Nanobody variants against a gramicidin synthase carrier domain

The target was the carrier domain of linear gramicidin synthase subunit C from Brevibacillus parabrevis.

Target sequence: APRTPTEEMVANIWAQLLSVEKIGVHDDFFERGGHSLLATQAISRLRQAFGVELPLRMLFDHPTTAAISTQIASLL

Starting nanobody, numbered sequentially along the chain: QLQLVESGGGLVQAGGSMRLSCAASGSGPIKFVGWHRQAPGKQRELVAAIANGVQVYDDSVKGRFTISRDNTKNTVYLQMNSLKVEDTAVYYCARIDIARNEYDYWGQGTQVTVSS

Computed backbone of the complex, before any changes:
């Protein structure tokens, strides 16, 4: 399926935090080099960008851009 | 009805700078705004976006382009520095409707041509 605007934003945030050129919608944040400090930073950016209450646990439970984007959309 | 009007495009030499503007008119503030571009023979791609003060950039423009917003004018800017021939494209301003998770308004596009 084509990328949604939420998936595009999440993928770019992941790429910036992980210092990689591109992040695919099924790429796992932690498998691509994420760790607890970066996860905290990722959640902080997502909360600000989308204006949603997004707990840190959400990233651990839904670590791909596609999965967390679905969770963010449900909170809108 | 919301309308997005791009301006600022044109011809520039490589290494040069240019600023694009995206002015919104109509009801409601712009919530999420992004600049996309489409080069000949390529798919439209996100260049930069701004959402509640969070800025994201495609890797190809990081460090050279800056997206910003003037809340008093409901206008979003793309400052493009150190332009390269590969930046040549039609640049589009687009708004994201967060609730619908879709791009709901697009500008008509403005041509940026970078000559060597």
């Amino acid at each position: 399926a084509p990328r949604t605007p939420t998936e595009e934003m999440v993928a770019n945030i992941w790429a910036q935090l992980l210092s990689v050129e591109k992040i695919g919608v099924h790429d796992d944040f932690f498998e691509r080099g994420g760790h607890s400090l970066l996860a905290t930073q990722a959640i902080s950016r997502l909360r600000q960008a989308f204006g949603v209450e997004l707990p840190l646990r959400m990233l651990f439970d839904h670590p791909t851009t596609a999965a967390i984007s679905t969770q963010i959309a449900s909170l809108l | 009805q919301l309308q997005l009007v791009e301006s600022g495009g044109g011809l520039v030499q490589a290494g040069g700078s240019m600023r694009l503007s995206c002015a919104a008119s109509g009801s409601g503030p712009i919530k999420f705004v992004g600049w996309h571009r489409q080069a000949p023979g390529k798919q439209r791609e996100l260049v930069a976006a701004i959402a509640n003060g969070v800025q994201v950039y495609d890797d190809s423009v990081k460090g050279r382009f800056t997206i910003s917003r003037d809340n008093t004018k409901n206008t979003v800017y793309l400052q493009m520095n150190s332009l390269k021939v590969e930046d040549t494209a039609v640049y589009y301003c687009a708004r994201i409707d967060i609730a619908r998770n879709e791009y709901d308004y697009w500008g008509q596009g403005t041509q940026v041509t970078v000559s060597s």

Every structure and binding outcome described here was computed rather than measured.

Variant 1. V54→Q replaced a CDR2 valine that rested against target Q48 and A49. The model said the edit greatly weakened the interface, so the starting design remained the parent. No reliable pose emerged. A longer, polar side chain probably fitted poorly against this helix.

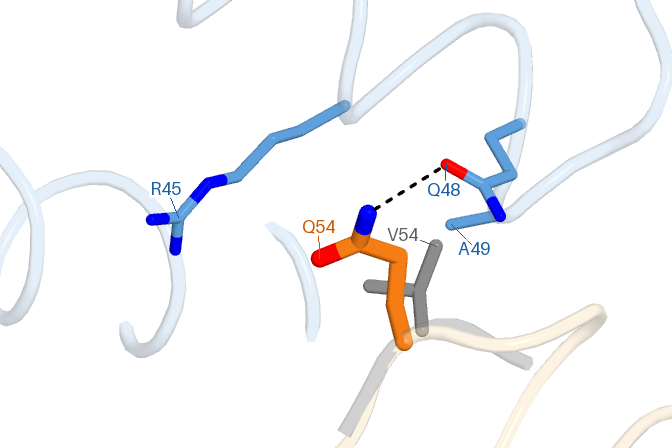
V54→Q near target R45, Q48 and A49, with the old side chain gray, the new one orange and target residues blue. These views use one predicted model apiece and draw its polar contacts as dashes; some don't hold up in repeat predictions, and the text doesn't count them.

Variant 2. Q55→I/Y103→K changed a CDR2 glutamine that grazed target Q16 and a CDR3 tyrosine that lay against target P5 and hydrogen-bonded to target E8. Relative to the parent, predicted binding deteriorated, and the pair was dropped. The binder's placement was uncertain. Lysine might have complemented the glutamate's charge, but it had no ring to cover the proline. The effects of the two edits could not be separated.

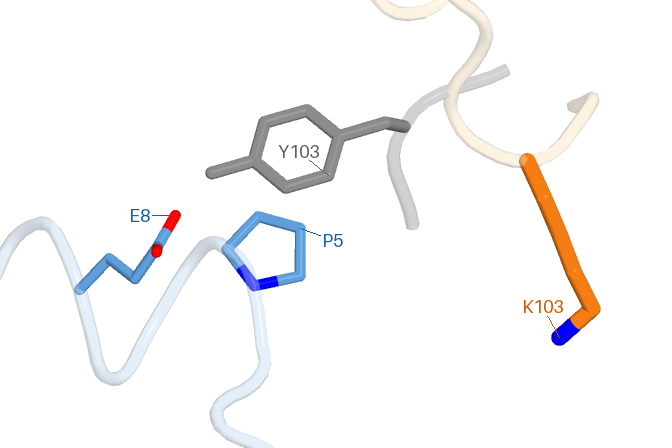
Y103→K, overlaid on the parent's pose, with target P5 and E8.

Variant 3. Y103→F removed only the hydroxyl from the binder tyrosine that contacted target P5 and E8. In modelled binding, the advantage went to the parent by a wide margin. The variant had no dependable pose. Since the ring was retained, the hydrogen bond to target E8 appeared important.

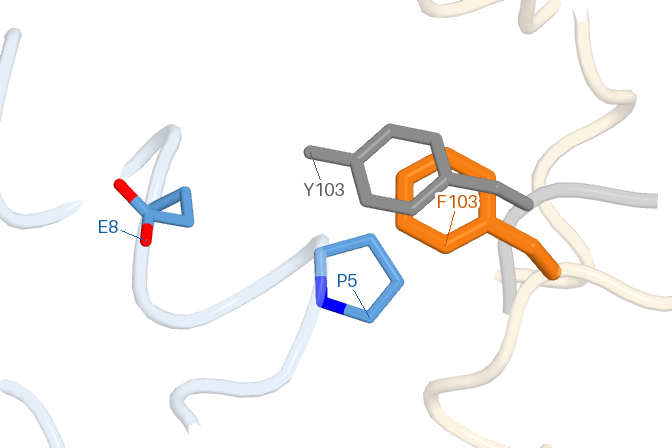
Y103→F beside target P5 and E8.

Variant 4. N101→S/Y103→P changed the same tyrosine and a CDR3 asparagine that hydrogen-bonded to target T4 and T6, including the T6 backbone. Introducing the pair sharply lowered predicted affinity, and neither edit was kept. New contacts could not be assigned. Serine may have been too short to reach the threonines, although losing the tyrosine could have accounted for the result alone.

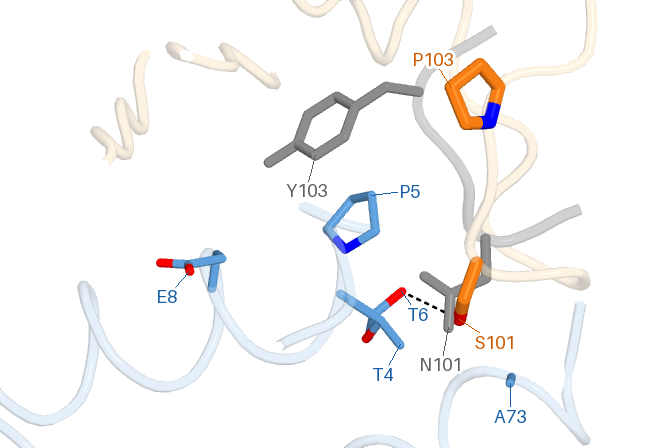
N101→S/Y103→P with target T4, P5, T6, E8 and A73.

Variant 5. N52→D altered a CDR2 asparagine that hydrogen-bonded to the backbone of target Q48 and A49, and to Q48 through its own backbone. The model indicated a weaker interface, and the parent stood. The bound arrangement was unresolved. Backbone carbonyls at the end of a helix accept hydrogen bonds, so exchanging a donor amide for a negative carboxylate was probably unfavorable.

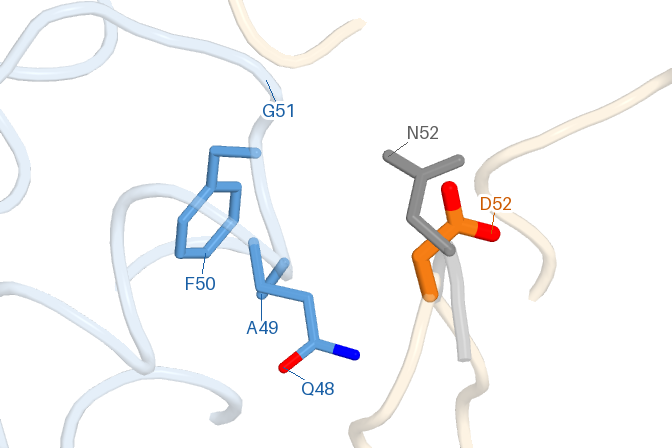
N52→D with target Q48, A49, F50 and G51.

Variant 6. A49→V/A51→W enlarged two CDR2 alanines. Binder A49 had no persistent target contact, while binder A51 sat against target M9 and A49. Computed binding declined relative to the parent, and both edits were discarded. No trustworthy pose was obtained. Crowding was plausible, particularly from tryptophan, but neither edit was tested alone.

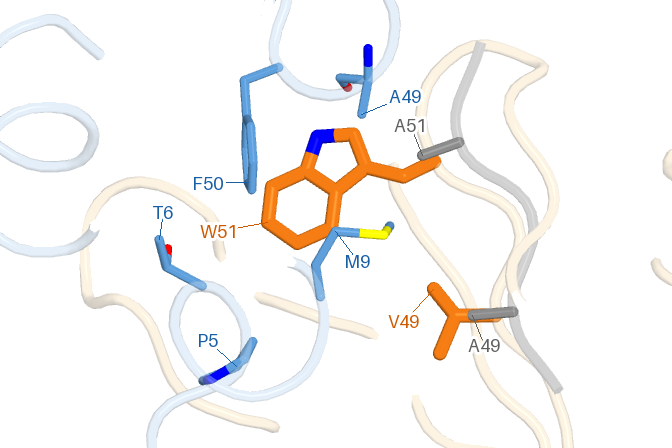
A49→V/A51→W with target P5, T6, M9, A49 and F50.

Variant 7. Y103→P, this time alone, replaced the binder tyrosine spanning target P5 and E8. Against the parent, the variant was at a large disadvantage in predicted binding and was set aside. Its contacts were uncertain. Proline offered neither ring stacking nor a hydroxyl and may also have distorted CDR3. This edit was enough to explain variant 4.

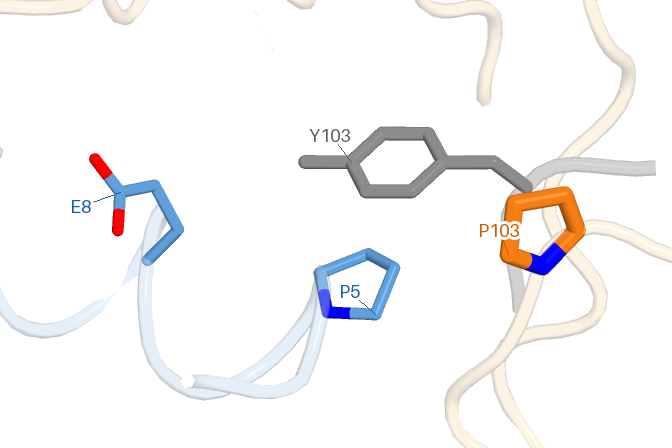
Y103→P beside target P5 and E8.

Variant 8. N101→D/Y103→P combined that proline with an acid in place of the binder asparagine bonded to target T4 and T6. Introducing both greatly reduced expected affinity, leaving the parent in place. The binder could not be positioned reliably. The proline probably masked any effect of the aspartate.

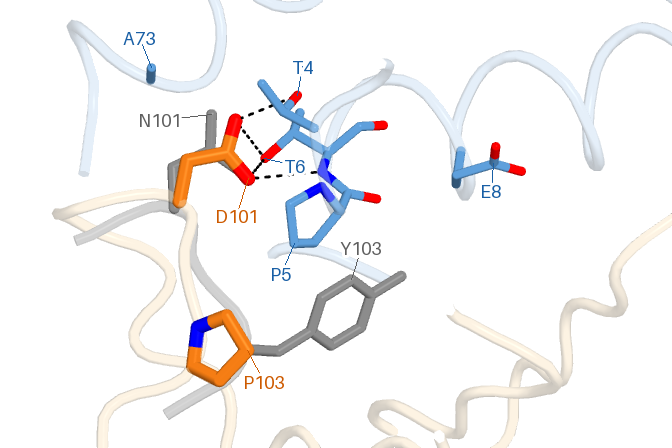
N101→D/Y103→P with target T4, P5, T6, E8 and A73.

Variant 9. Y103→M put a flexible, nonpolar chain where the binder tyrosine met target P5 and E8. According to the model, the interface weakened substantially, and the edit was dropped. No clear pose resulted. Methionine could in principle cover a proline but, like phenylalanine, presumably could not replace the bond to target E8.

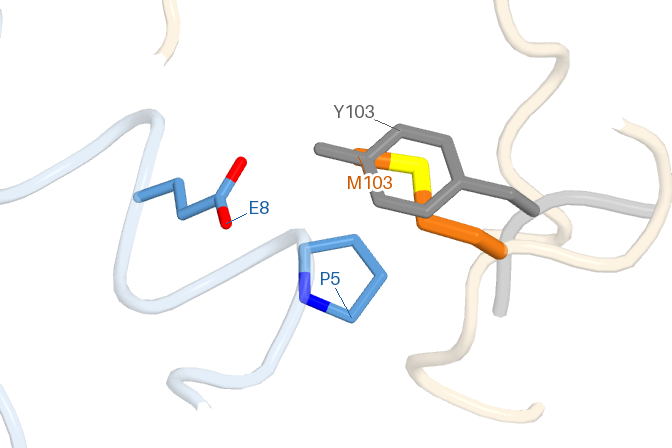
Y103→M beside target P5 and E8.

Variant 10. V56→T changed a CDR2 valine nestled against target N12 and I13. Relative to the parent, predicted binding improved, and this variant became the parent. Threonine touched the same residues, so the contacts did not explain the gain. A similar branched shape with a hydroxyl may have suited this partly polar helical surface.

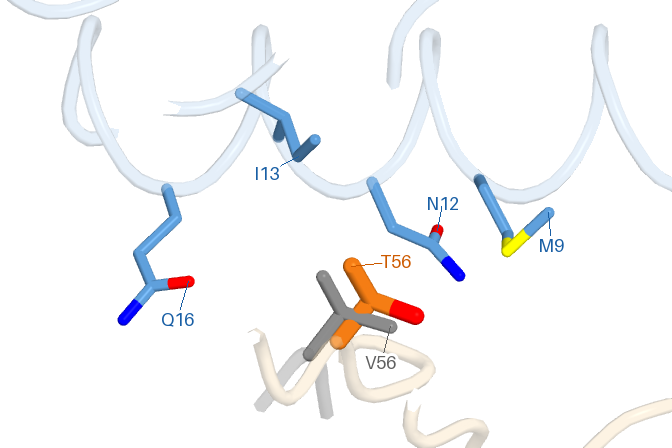
V56→T with target M9, N12, I13 and Q16.

Variant 11. I30→L/N101→D altered a CDR1 isoleucine with no lasting target contact and the CDR3 asparagine bonded to target T4 and T6. In computed binding, the advantage went to the variant, and both edits were carried forward. Binder D101 kept the hydrogen bonds and added packing against target T6, while binder L30 stayed out of the interface. A carboxylate may have suited the hydroxyls and exposed backbone NH at the start of this helix, though an indirect contribution from L30 remained possible.

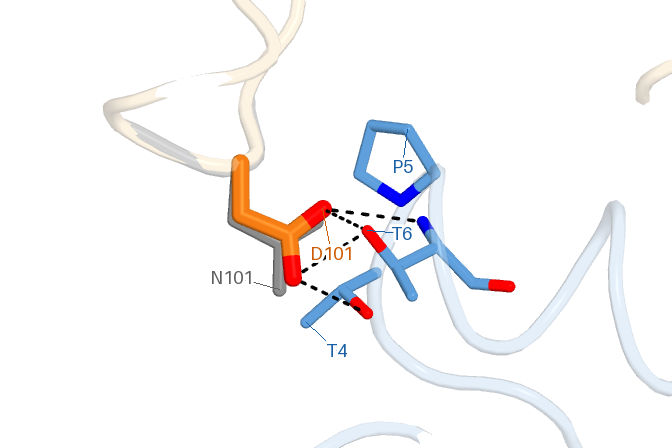
N101→D with target T4, P5 and T6.

Variant 12. Q55→I/Y103→D replaced the binder glutamine that brushed target Q16 and the tyrosine contacting target P5 and E8. Introducing these edits lowered predicted affinity steeply, and neither was retained. The pose was indeterminate. Aspartate lacked the ring and may have repelled target E8, while the effect of Q55→I remained unknown.

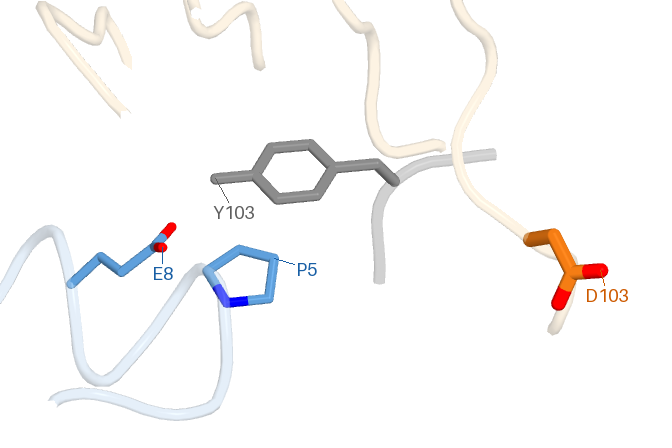
Y103→D, overlaid on the parent's pose, with target P5 and E8.

Variant 13. E102→M removed the charge from a CDR3 residue that only skimmed target P5. The model said the interface was about as strong as before, and the parent was kept. Methionine made the same marginal contact, suggesting that this side chain contributed little directly.

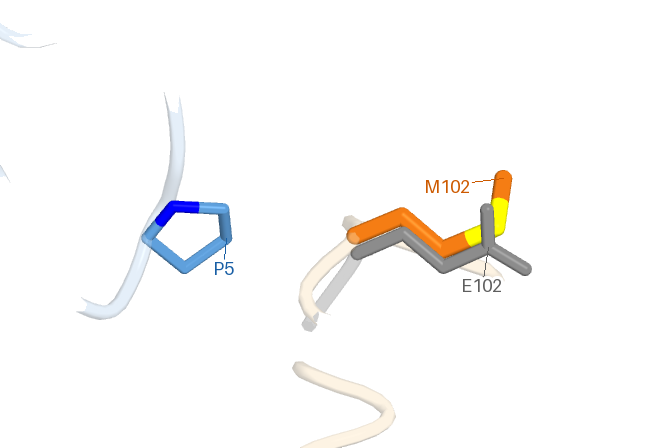
E102→M near target P5.

Variant 14. Y103→K, now alone, replaced the binder tyrosine at target P5 and E8. Modelled binding deteriorated severely relative to the parent, which was retained. No credible pose was found. An opposite charge apparently could not substitute for tyrosine's combination of ring and hydroxyl.

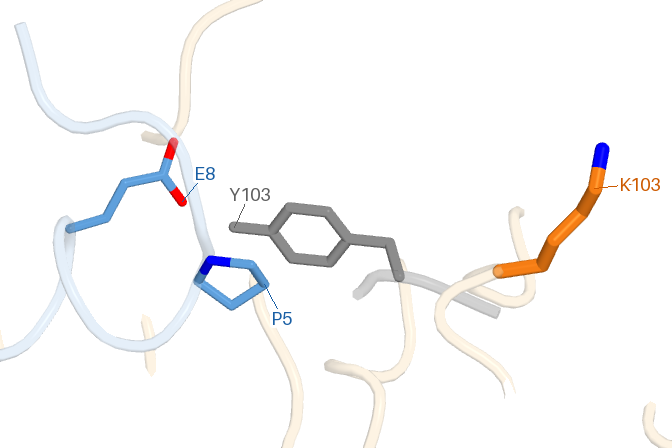
Y103→K, superimposed on the parent's pose, with target P5 and E8.

Variant 15. G53→T/E102→M changed a CDR2 glycine and a CDR3 glutamate that lightly touched target Q48 and P5, respectively. Against the parent, the variant had the advantage in predicted binding and took its place. Both new residues remained peripheral, and binder N52 lost its hydrogen bonds to target Q48 and its packing against target A49, so the contacts did not account for the improvement. The tie in variant 13 pointed to G53→T, alone or together with methionine, perhaps through a stiffer loop.

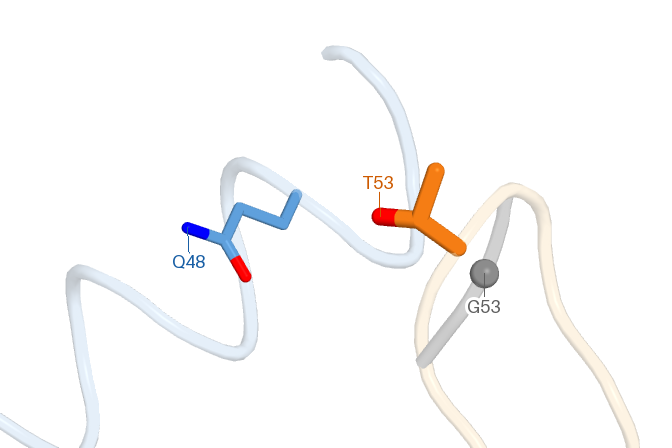
G53→T near target Q48.

Variant 16. T56→V/D58→E restored valine where the binder threonine touched target I13 and lengthened the CDR2 aspartate that formed a salt bridge with target K22. Introducing the pair lowered computed affinity, and it was not kept. Binder V56 contacted target N12 and I13, while binder E58 lost the bridge and only grazed N12. Binder A49 and I96 also lost their packing against target M9. Both edits may have contributed, since one reversed variant 10 and the other changed the acid's reach.

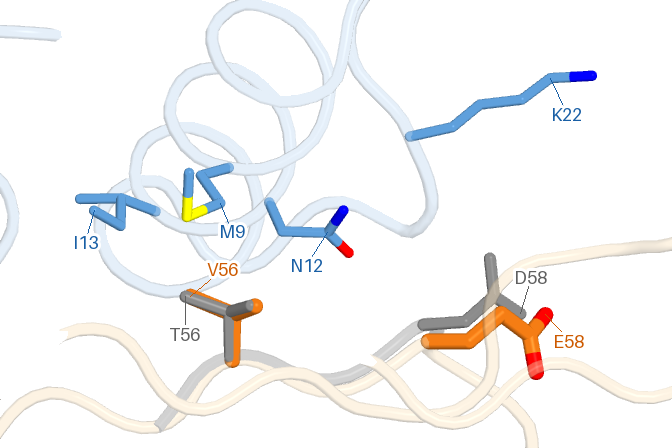
T56→V/D58→E with target M9, N12, I13 and K22.

Variant 17. A51→Y/I96→M replaced the CDR2 alanine against target A49 and a CDR3 isoleucine against target P5 and M9. The model said the edits weakened the interface, and the parent stood. Binder Y51 reached target M9, A49 and F50, but binder M96 kept only P5. Binder A49 lost target M9, binder T56 shifted from target I13 to M9 and N12, and binder I98 moved from target F50 to L76. The large ring may have displaced better-fitting neighbors, though its effect was not isolated.

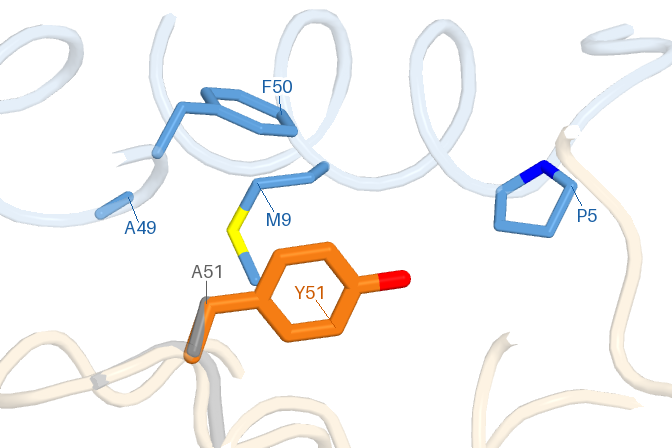
A51→Y with target P5, M9, A49 and F50.

Variant 15 was the best design overall, carrying I30→L/G53→T/V56→T/N101→D/E102→M. Its predicted binding was far better than that of the start, and its interface was modelled with confidence.

Final sequence: QLQLVESGGGLVQAGGSMRLSCAASGSGPLKFVGWHRQAPGKQRELVAAIANTVQTYDDSVKGRFTISRDNTKNTVYLQMNSLKVEDTAVYYCARIDIARDMYDYWGQGTQVTVSS

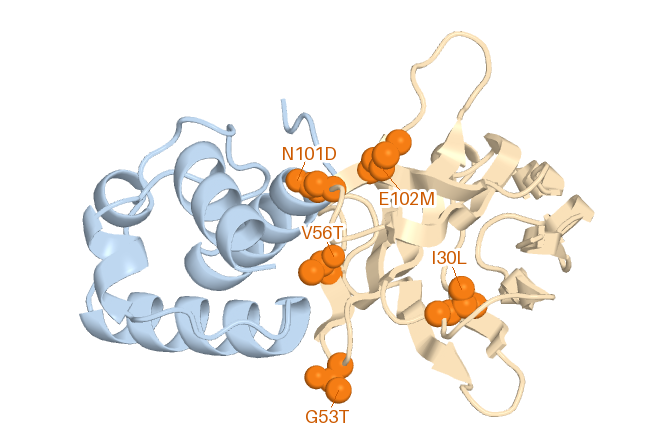
The final complex, with the target pale blue, the binder pale orange and side chains that differ from the start as orange spheres.

In CDR3, the predictions favored tyrosine at 103, with its ring on target P5 and its hydroxyl at target E8. Every replacement tried fared worse, even phenylalanine. The preferred design also placed a short hydrogen-bond acceptor, D101, at target T4 and T6. Nonpolar binder I96 covered target P5 and M9, and binder I98 met target F50.

In CDR2, the predictions favored compact side chains: alanines at 49 and 51 against target M9 and A49, valine at 54 against target Q48 and A49, and threonine at 56 against target I13. They also favored an amide at binder 52 for the target A49 backbone, aspartate at 58 for target K22, and probably threonine over glycine at 53. Framework L46 and D59, touching target E8 and E21, went untested. The changes to avoid, by these predictions, were losing Y103, placing an acid at 52 or a long polar chain at 54 and, on the evidence of paired edits only, adding bulk at 51 or lengthening D58.